LysW is a small alpha-aminoadipate carrier protein, here from Actinomycetes, and the sequence used may be just one domain of it. The site on it combined exposed strands with neighbouring loops and an acidic C-terminal tail carrying a tryptophan. The binder was a helical miniprotein of 74 residues. Nothing was measured at the bench, and every structure and effect described here came from prediction.

Target sequence: MITGRSAATVSEETVMPEPQPCPECDAAVAVADDVRVHEVIECPECAAELEVAATDPVLLTLAPDVEEDWGE

Starting binder: SRIERKLEKFEKVLPKLPEEDRKEKEKMFRALRRLYAAAAGNPKLYRELRYETRIFEKELLPKYKKYKALQNNN

The two are predicted to dock like this:
């Protein structure tokens, strides 16, 4: 009789995205709880690319346009 | 797409880098291009592609700005 079946499978129900508003269109954007800083997420409504600026708590910002980030 | 625009920009910038950085970054860029091709139709790889593209961009941008500053100084 082995009692090692506790604990390991509970974490699947804690993987819930906490939606964050898109800074461009204000749509709810699902963010995985395993997201990384600098990760890029695409808004499902406006297709804007959003960069994760922080985790815990999650902060989304618009990823800069290539031309603007690189100067003129 | 936005990733393709970024890859096109990287391709234009790489030959402008200082010689000591150029070969290494060109090798990394070819690996990024291969990831781009592999990610088609694969959402997990596409998530990694977006991440790796942004990381590469953050590494490349300061080297390009240093190159531009040296050109203006001369």
């Amino acid at each position: 009789m082995i009692t090692g079946r506790s604990a390991a499978t509970v974490s699947e129900e804690t993987v819930m995205p906490e939606p964050q508003p898109c800074p461009e269109c204000d749509a709810a954007v699902a963010v995985a709880d395993d997201v990384r800083v600098h990760e890029v997420i695409e808004c499902p409504e406006c297709a804007a690319e959003l960069e994760v600026a922080a985790t815990d708590p999650v902060l989304l910002t618009l990823a800069p346009d290539v031309e603007e980030d690189w100067g003129e | 797409s936005r990733i393709e625009r970024k890859l096109e920009k990287f391709e234009k910038v790489l030959p402008k880098l200082p010689e000591e950085d150029r070969k290494e970054k060109e090798k990394m860029f070819r690996a990024l291009r291969r990831l781009y091709a592999a990610a088609a139709g694969n959402p997990k790889l596409y998530r990694e592609l977006r991440y790796e593209t942004r990381i590469f961009e953050k590494e490349l941008l300061p080297k390009y700005k240093k190159y531009k500053a040296l050109q203006n100084n001369n």

In the starting model, the binder's third helix lay against the target's strands, with R47, E48, R50, Y51, R54, I55 and K58 facing the target stretch from D34 to V40 and the target's E51. From the first helix, R2 and K6 met the target's E49. The binder's K9, F10, V13, L60, L61 and Y64 gathered around the tail tryptophan, W70.

## Mutant 1: Y64I

The likely effect of Y64I was that predicted binding got neither stronger nor weaker. The binder's tyrosine had rested against the target's W70, whereas the shorter isoleucine only grazed it. With other side chains surrounding the tryptophan, this ring was apparently dispensable. The starting design was kept.

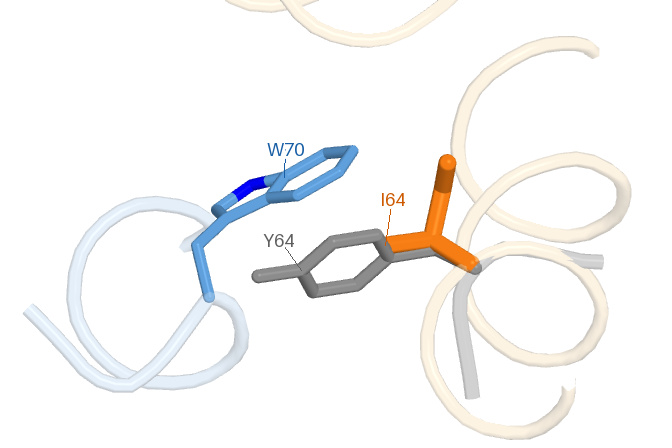
Y64I beside the target's W70, with the old side chain in gray, the new one in orange and target residues in blue. Only one of the repeated predictions is pictured each time, with dashes for its possible hydrogen bonds; the discussion ignores those that don't recur across predictions.

## Mutant 2: R5K+V13M+R47N

Given R5K+V13M+R47N, the model expected greatly diminished binding and could not place the binder reliably. In the binder, R5 had made no lasting contact, V13 had touched the target's W70, and R47 had formed salt bridges with the target's D34 and E39. Neutral asparagine cannot replace that charge pairing, which made R47N my main suspect, although the mutations were not separated.

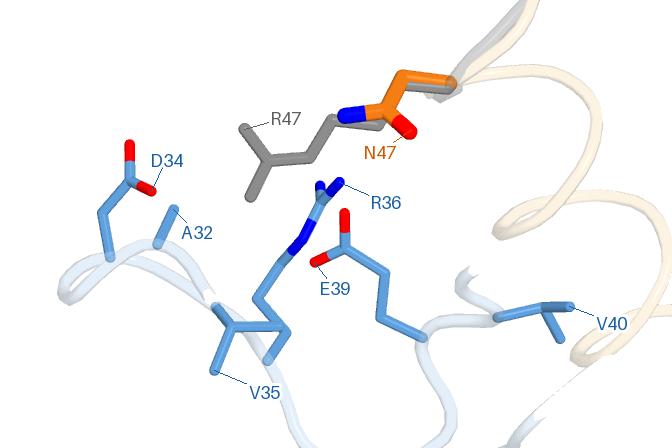
R47N, superposed on the earlier design's pose, with target residues D34, R36 and E39.

## Mutant 3: I3L+K9E+R54W+Y64K

Relative to the best design so far, I3L+K9E+R54W+Y64K made the predicted interaction much weaker, leaving no trustworthy pose. The binder's R54 had lain against the target's V40 and P64 while pairing with its E51, and tryptophan offered bulk without the charge. K9E put an acid beside the acidic tail, and Y64K took a ring away from the target's W70. I3 had been outside the interface. Several of these changes could have contributed.

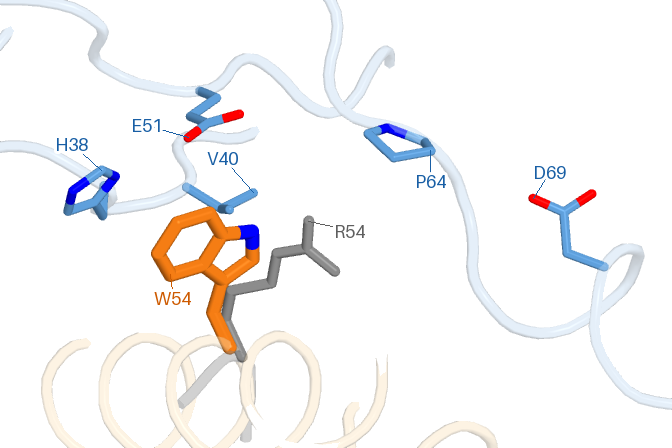
R54W with target residues H38, V40, E51 and P64.

## Mutant 4: I3Y+K6Y+R47M

When I3Y+K6Y+R47M was introduced, predicted binding declined sharply and no convincing complex emerged. Apart from the change at the noncontacting I3, this stripped charge from both the first and third helices: K6 had paired with the target's E49, and R47 with its D34 and E39. Methionine mimics arginine's aliphatic stem, but neither it nor tyrosine can form a salt bridge.

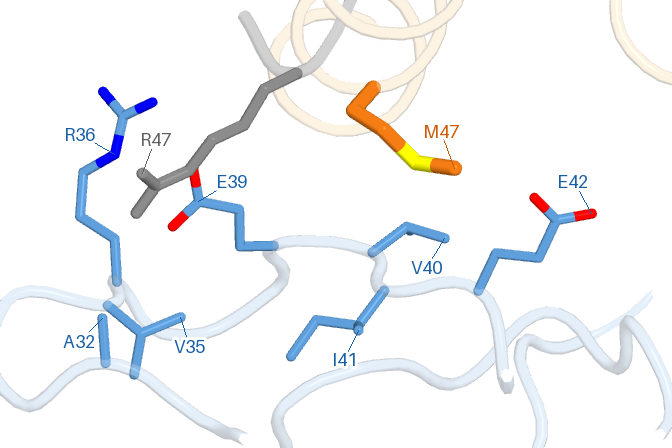
R47M with target residues R36, E39 and V40.

## Mutant 5: R54K+E57K+L61K+K68L

The likely effect of R54K+E57K+L61K+K68L was that predicted binding got far weaker, with the binder's placement uncertain. R54K kept the charge that had faced the target's E51 but gave up the flat guanidinium group, and L61K put a charge where leucine had covered the target's W70. The binder's E57 and K68 had only brushed that ring. Simply adding positive charge was evidently not enough, even against so acidic a target.

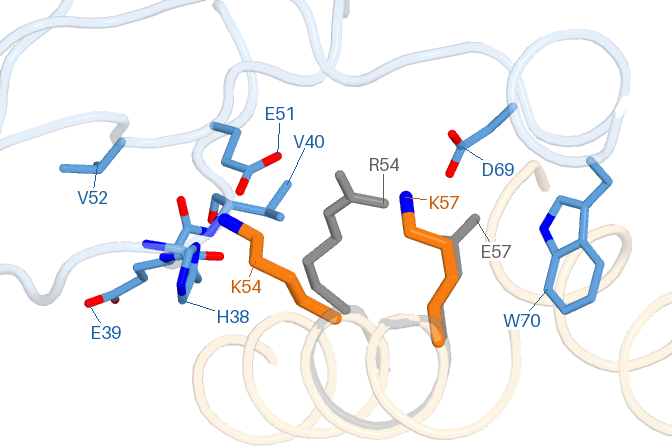
R54K and E57K, superposed on the earlier design's pose, with target residues V40, E51 and W70.

## Mutant 6: K9R+L61A+Y64F

Given K9R+L61A+Y64F, the model expected essentially unaltered binding. The binder's K9 had leaned on the target's V66 and W70, while the arginine instead paired with its D65. A61 retained contact with W70 and added V66, and F64 sat against W70 as the tyrosine had. The binder's R54 also gained a hydrogen bond to the backbone of the target's P64. These exchanges brought no net benefit, so the starting design remained the best so far.

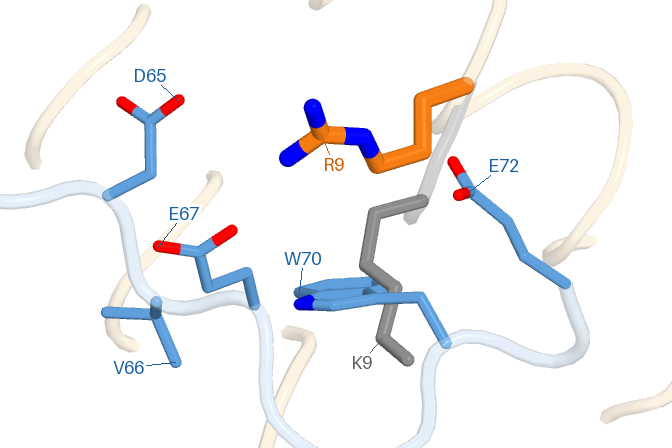
K9R with target residues D65, V66 and W70.

## Mutant 7: Y51I+R54F+E57D

Relative to the best design so far, Y51I+R54F+E57D made the modelled interaction much weaker, and the pose was unresolved. The binder's Y51 had spread across the target's R36, H38 and E39, a broad surface that isoleucine would struggle to cover. R54F removed the charge facing the target's E51, while E57D shortened a marginal contact. Every replacement of R54 had now accompanied a large loss, though never on its own.

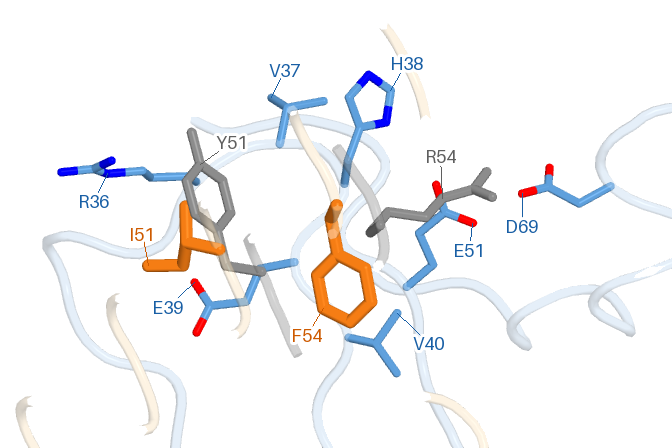
R54F and Y51I with target residues R36, H38, E39, V40 and E51.

## Mutant 8: K58Y+L61A+K65R

When K58Y+L61A+K65R was introduced, predicted binding improved, and this became the best design so far. The binder's K58 had touched the target's H38 and formed a salt bridge with its E51. Tyrosine kept H38, hydrogen-bonded to E51 and reached V66, linking the target's strands to its tail. A61 again met the target's V66 and W70. Where K65 had only skimmed the target's D69, arginine paired with E67 and hydrogen-bonded to the V66 backbone.

Nearby, the binder's K68 gained a salt bridge to the target's E67, Y64 bonded to the backbone of G71, and R54 traded its packing on P64 for a backbone hydrogen bond. The tail looked more thoroughly held. L61A had already appeared in a neutral mutant, which hinted at the other two mutations but did not isolate either.

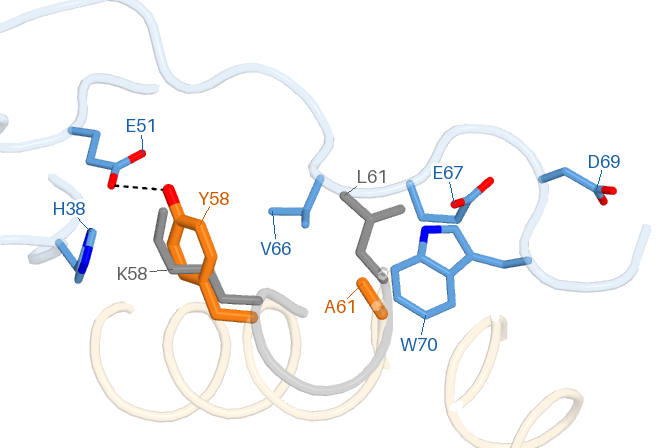
K58Y and L61A with target residues H38, E51, V66 and W70.

## Mutant 9: K12R

The likely effect of K12R was that predicted binding got stronger, and the mutation was carried forward. The lysine, in the binder's first helix, had merely rested against the target's terminal E72, whereas arginine formed a salt bridge with it, probably helped by its longer reach and forked head. The binder's R65 also settled against the target's E67, while F10 lost touch with W70.

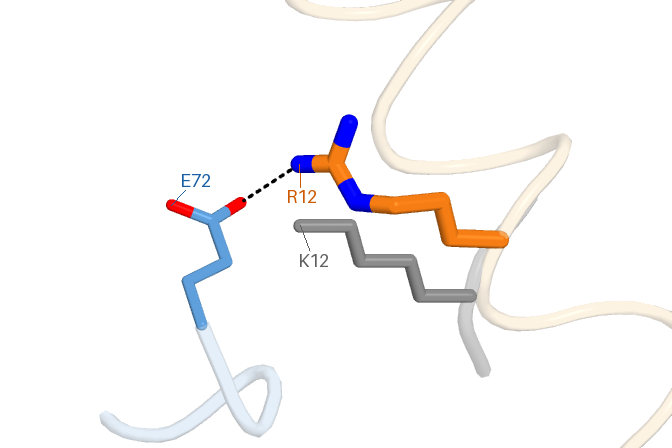
K12R beside the target's E72.

## Mutant 10: R47D

Given R47D, the model expected severely diminished binding and found no dependable pose. The arginine had paired with the target's D34 and E39, despite lying near the like-charged R36. Aspartate would presumably repel those same acids. This single mutation showed that the position mattered, and together with the asparagine and methionine mutants it suggested a need for a long, positive side chain.

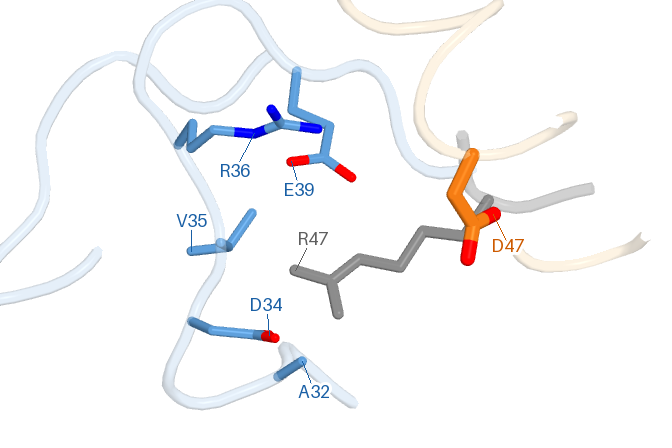
R47D with target residues D34, R36 and E39.

## Mutant 11: Y51M+Y58S+K68E

Relative to the best design so far, Y51M+Y58S+K68E made the predicted interaction far weaker, with no credible docking. It removed both binder tyrosines flanking the target's H38, and serine was probably too short to span from there to V66. It also reversed the charge of the binder's K68, which had paired with the target's E67 and D69. Any of these could have been costly.

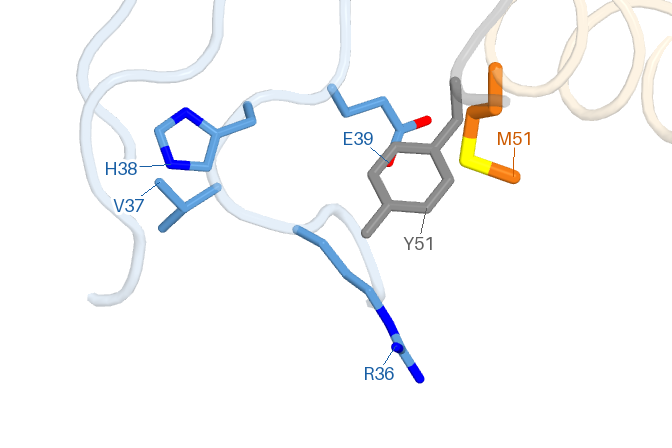
Y51M with target residues R36, H38 and E39.

## Mutant 12: L60I+R65N+K68D

When L60I+R65N+K68D was introduced, predicted binding declined steeply, although a pose survived. I60 still touched the target's W70, as leucine had. N65, however, lost the arginine's hold on the target's V66 backbone and E67, and D68 made no lasting contact where lysine had engaged E67 and D69. The binder's E57 and Y58 also let go of V66. New contacts from its K9 and F10 to the tail did not compensate, and I read this mainly as the cost of losing basic partners for the tail's acids.

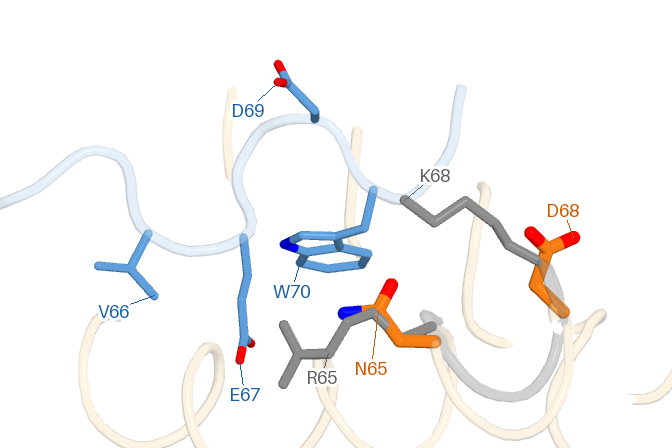
R65N and K68D with target residues V66, E67, D69 and W70.

## Mutant 13: R50V+Y58F+L60I+K68R

The likely effect of R50V+Y58F+L60I+K68R was that modelled binding got much weaker, in a shifted pose. V50 still touched the target's V40 but lacked the arginine's hydrogen bond to its backbone. F58, with no hydroxyl for the target's E51, retained only H38. I60 stayed on W70, while R68 left the target's E67 and D69 and only brushed E72. The binder's K6 also lost its salt bridge to the target's E49, though R2 gained one. The missing hydrogen bonds may have helped fix the binder's position, but the shift made blame hard to assign.

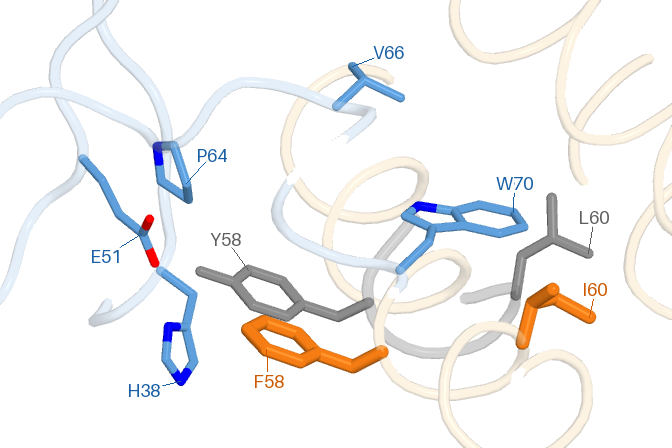
Y58F and L60I with target residues H38, E51, V66 and W70.

## Mutant 14: K66R

Given K66R, the model expected much the same binding, and the mutation was not kept. Neither side chain at this third-helix position engaged the target consistently, and the loss of nearby contacts from the binder's Y64 and R65 had little apparent effect. Unlike at position 12, the arginine found no acid to pair with.

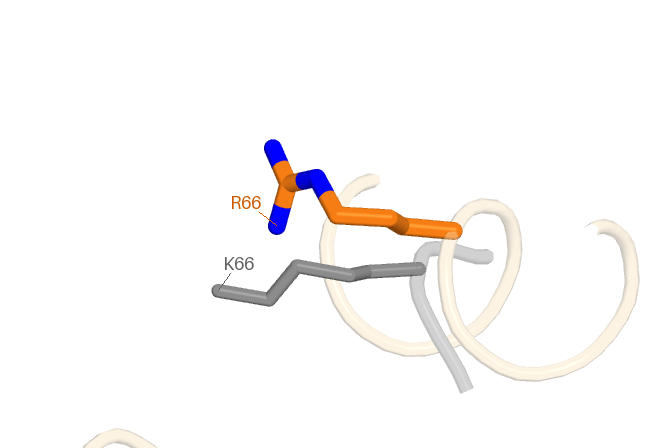
K66R, with no target residue close enough to draw.

## Mutant 15: E59D

Relative to the best design so far, E59D made the predicted interaction neither stronger nor weaker. Both acids stayed clear of the target, and an added contact between the binder's R54 and the target's H38 made no evident difference. The glutamate was retained.

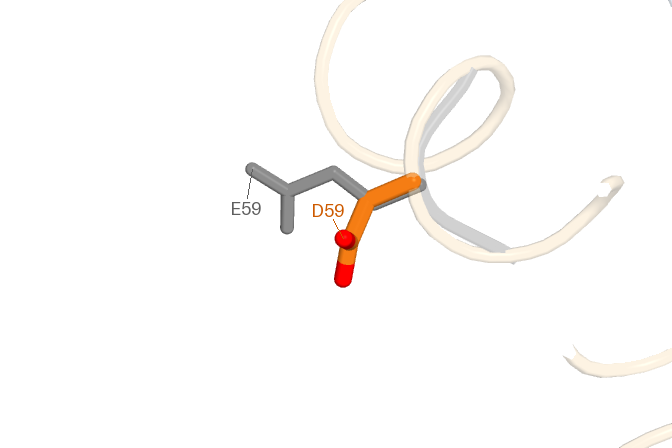
E59D, with no target residue close enough to draw.

## Mutant 16: R2E+V13T+E57R

When R2E+V13T+E57R was introduced, predicted binding declined heavily and the pose became unreliable. By this stage the binder's R2 paired with the target's E42, bonded to the A47 backbone and lay along E49, so a glutamate there would have faced like charges. V13T put a hydroxyl beside the target's W70, and E57R replaced a side chain that now lay against V66 and W70. The reversal at position 2 was a plausible cause, though not tested alone.

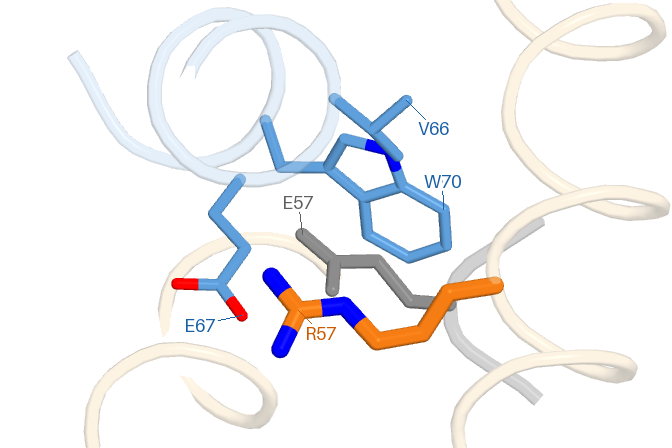
E57R with target residues V66, E67 and W70.

## Mutant 17: P18S+K23A+K25M+Y46E

The likely effect of P18S+K23A+K25M+Y46E was that predicted binding got stronger, and all four mutations were kept. They lay in a binder loop (18), the second helix (23 and 25) and the third (46), and none made a lasting target contact before or after. Elsewhere, the binder's R2 gained a salt bridge to the target's E49, and F10 returned to W70. An indirect effect on the helical bundle was possible, but the contacts did not explain how these mutations helped.

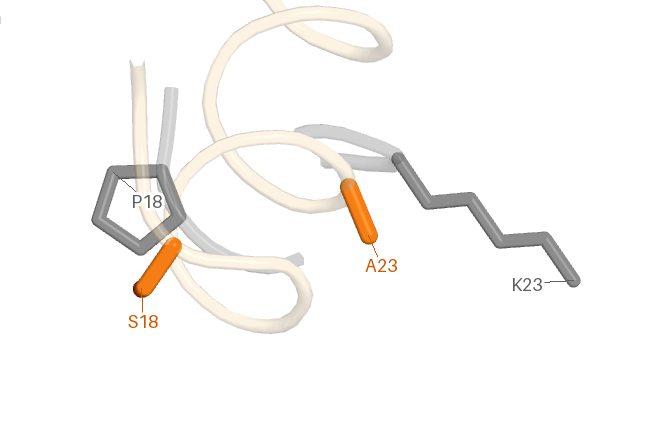
P18S and K23A, with no target residue close enough to draw.

## The final design and what the target wants

Mutant 17 was the best overall, with a confidently modelled interface and far stronger predicted binding than the start. It carried K12R+P18S+K23A+K25M+Y46E+K58Y+L61A+K65R.

Final binder: SRIERKLEKFERVLPKLSEEDRAEMEKMFRALRRLYAAAAGNPKLERELRYETRIFEYELAPKYRKYKALQNNN

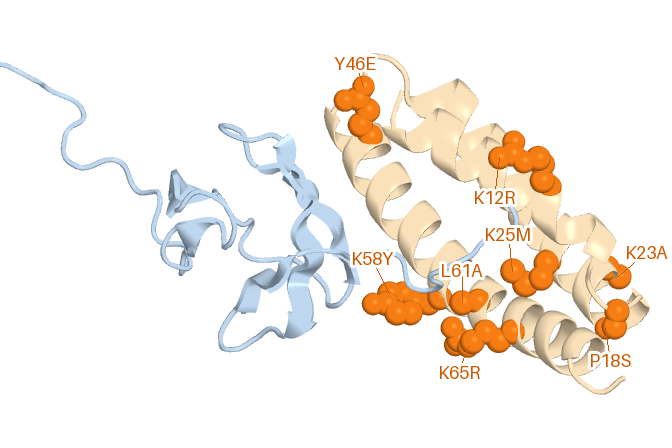
The final complex, with the target in pale blue, the binder in pale orange and side chains that differ from the start as orange spheres.

Along the target's strands, the predictions favored long basic side chains placed at particular acids: binder R47 at D34 and E39, R54 at E51, and R2 and K6 at E42 and E49. Of these, only R47 was tested alone. The best models also kept the binder's R50 on the target's V40 backbone and its Y51 and Y58 around H38, with the hydroxyl of Y58 reaching E51.

At the tail, they favored a largely nonpolar cradle for the target's W70, formed by binder positions 10, 13, 60, 61 and 64, where alanine sufficed at 61 and phenylalanine or isoleucine was tolerated at 64. The binder's R65 and K68 suited the acidic stretch from the target's E67 to D69. Arginine at 12 also helped, although its salt bridge to the target's E72 was not a steady feature of the final model.

The predictions argued against acids at the binder's basic contact positions, against losing the tyrosines around the target's H38, and against adding positive charge without regard to where it would sit.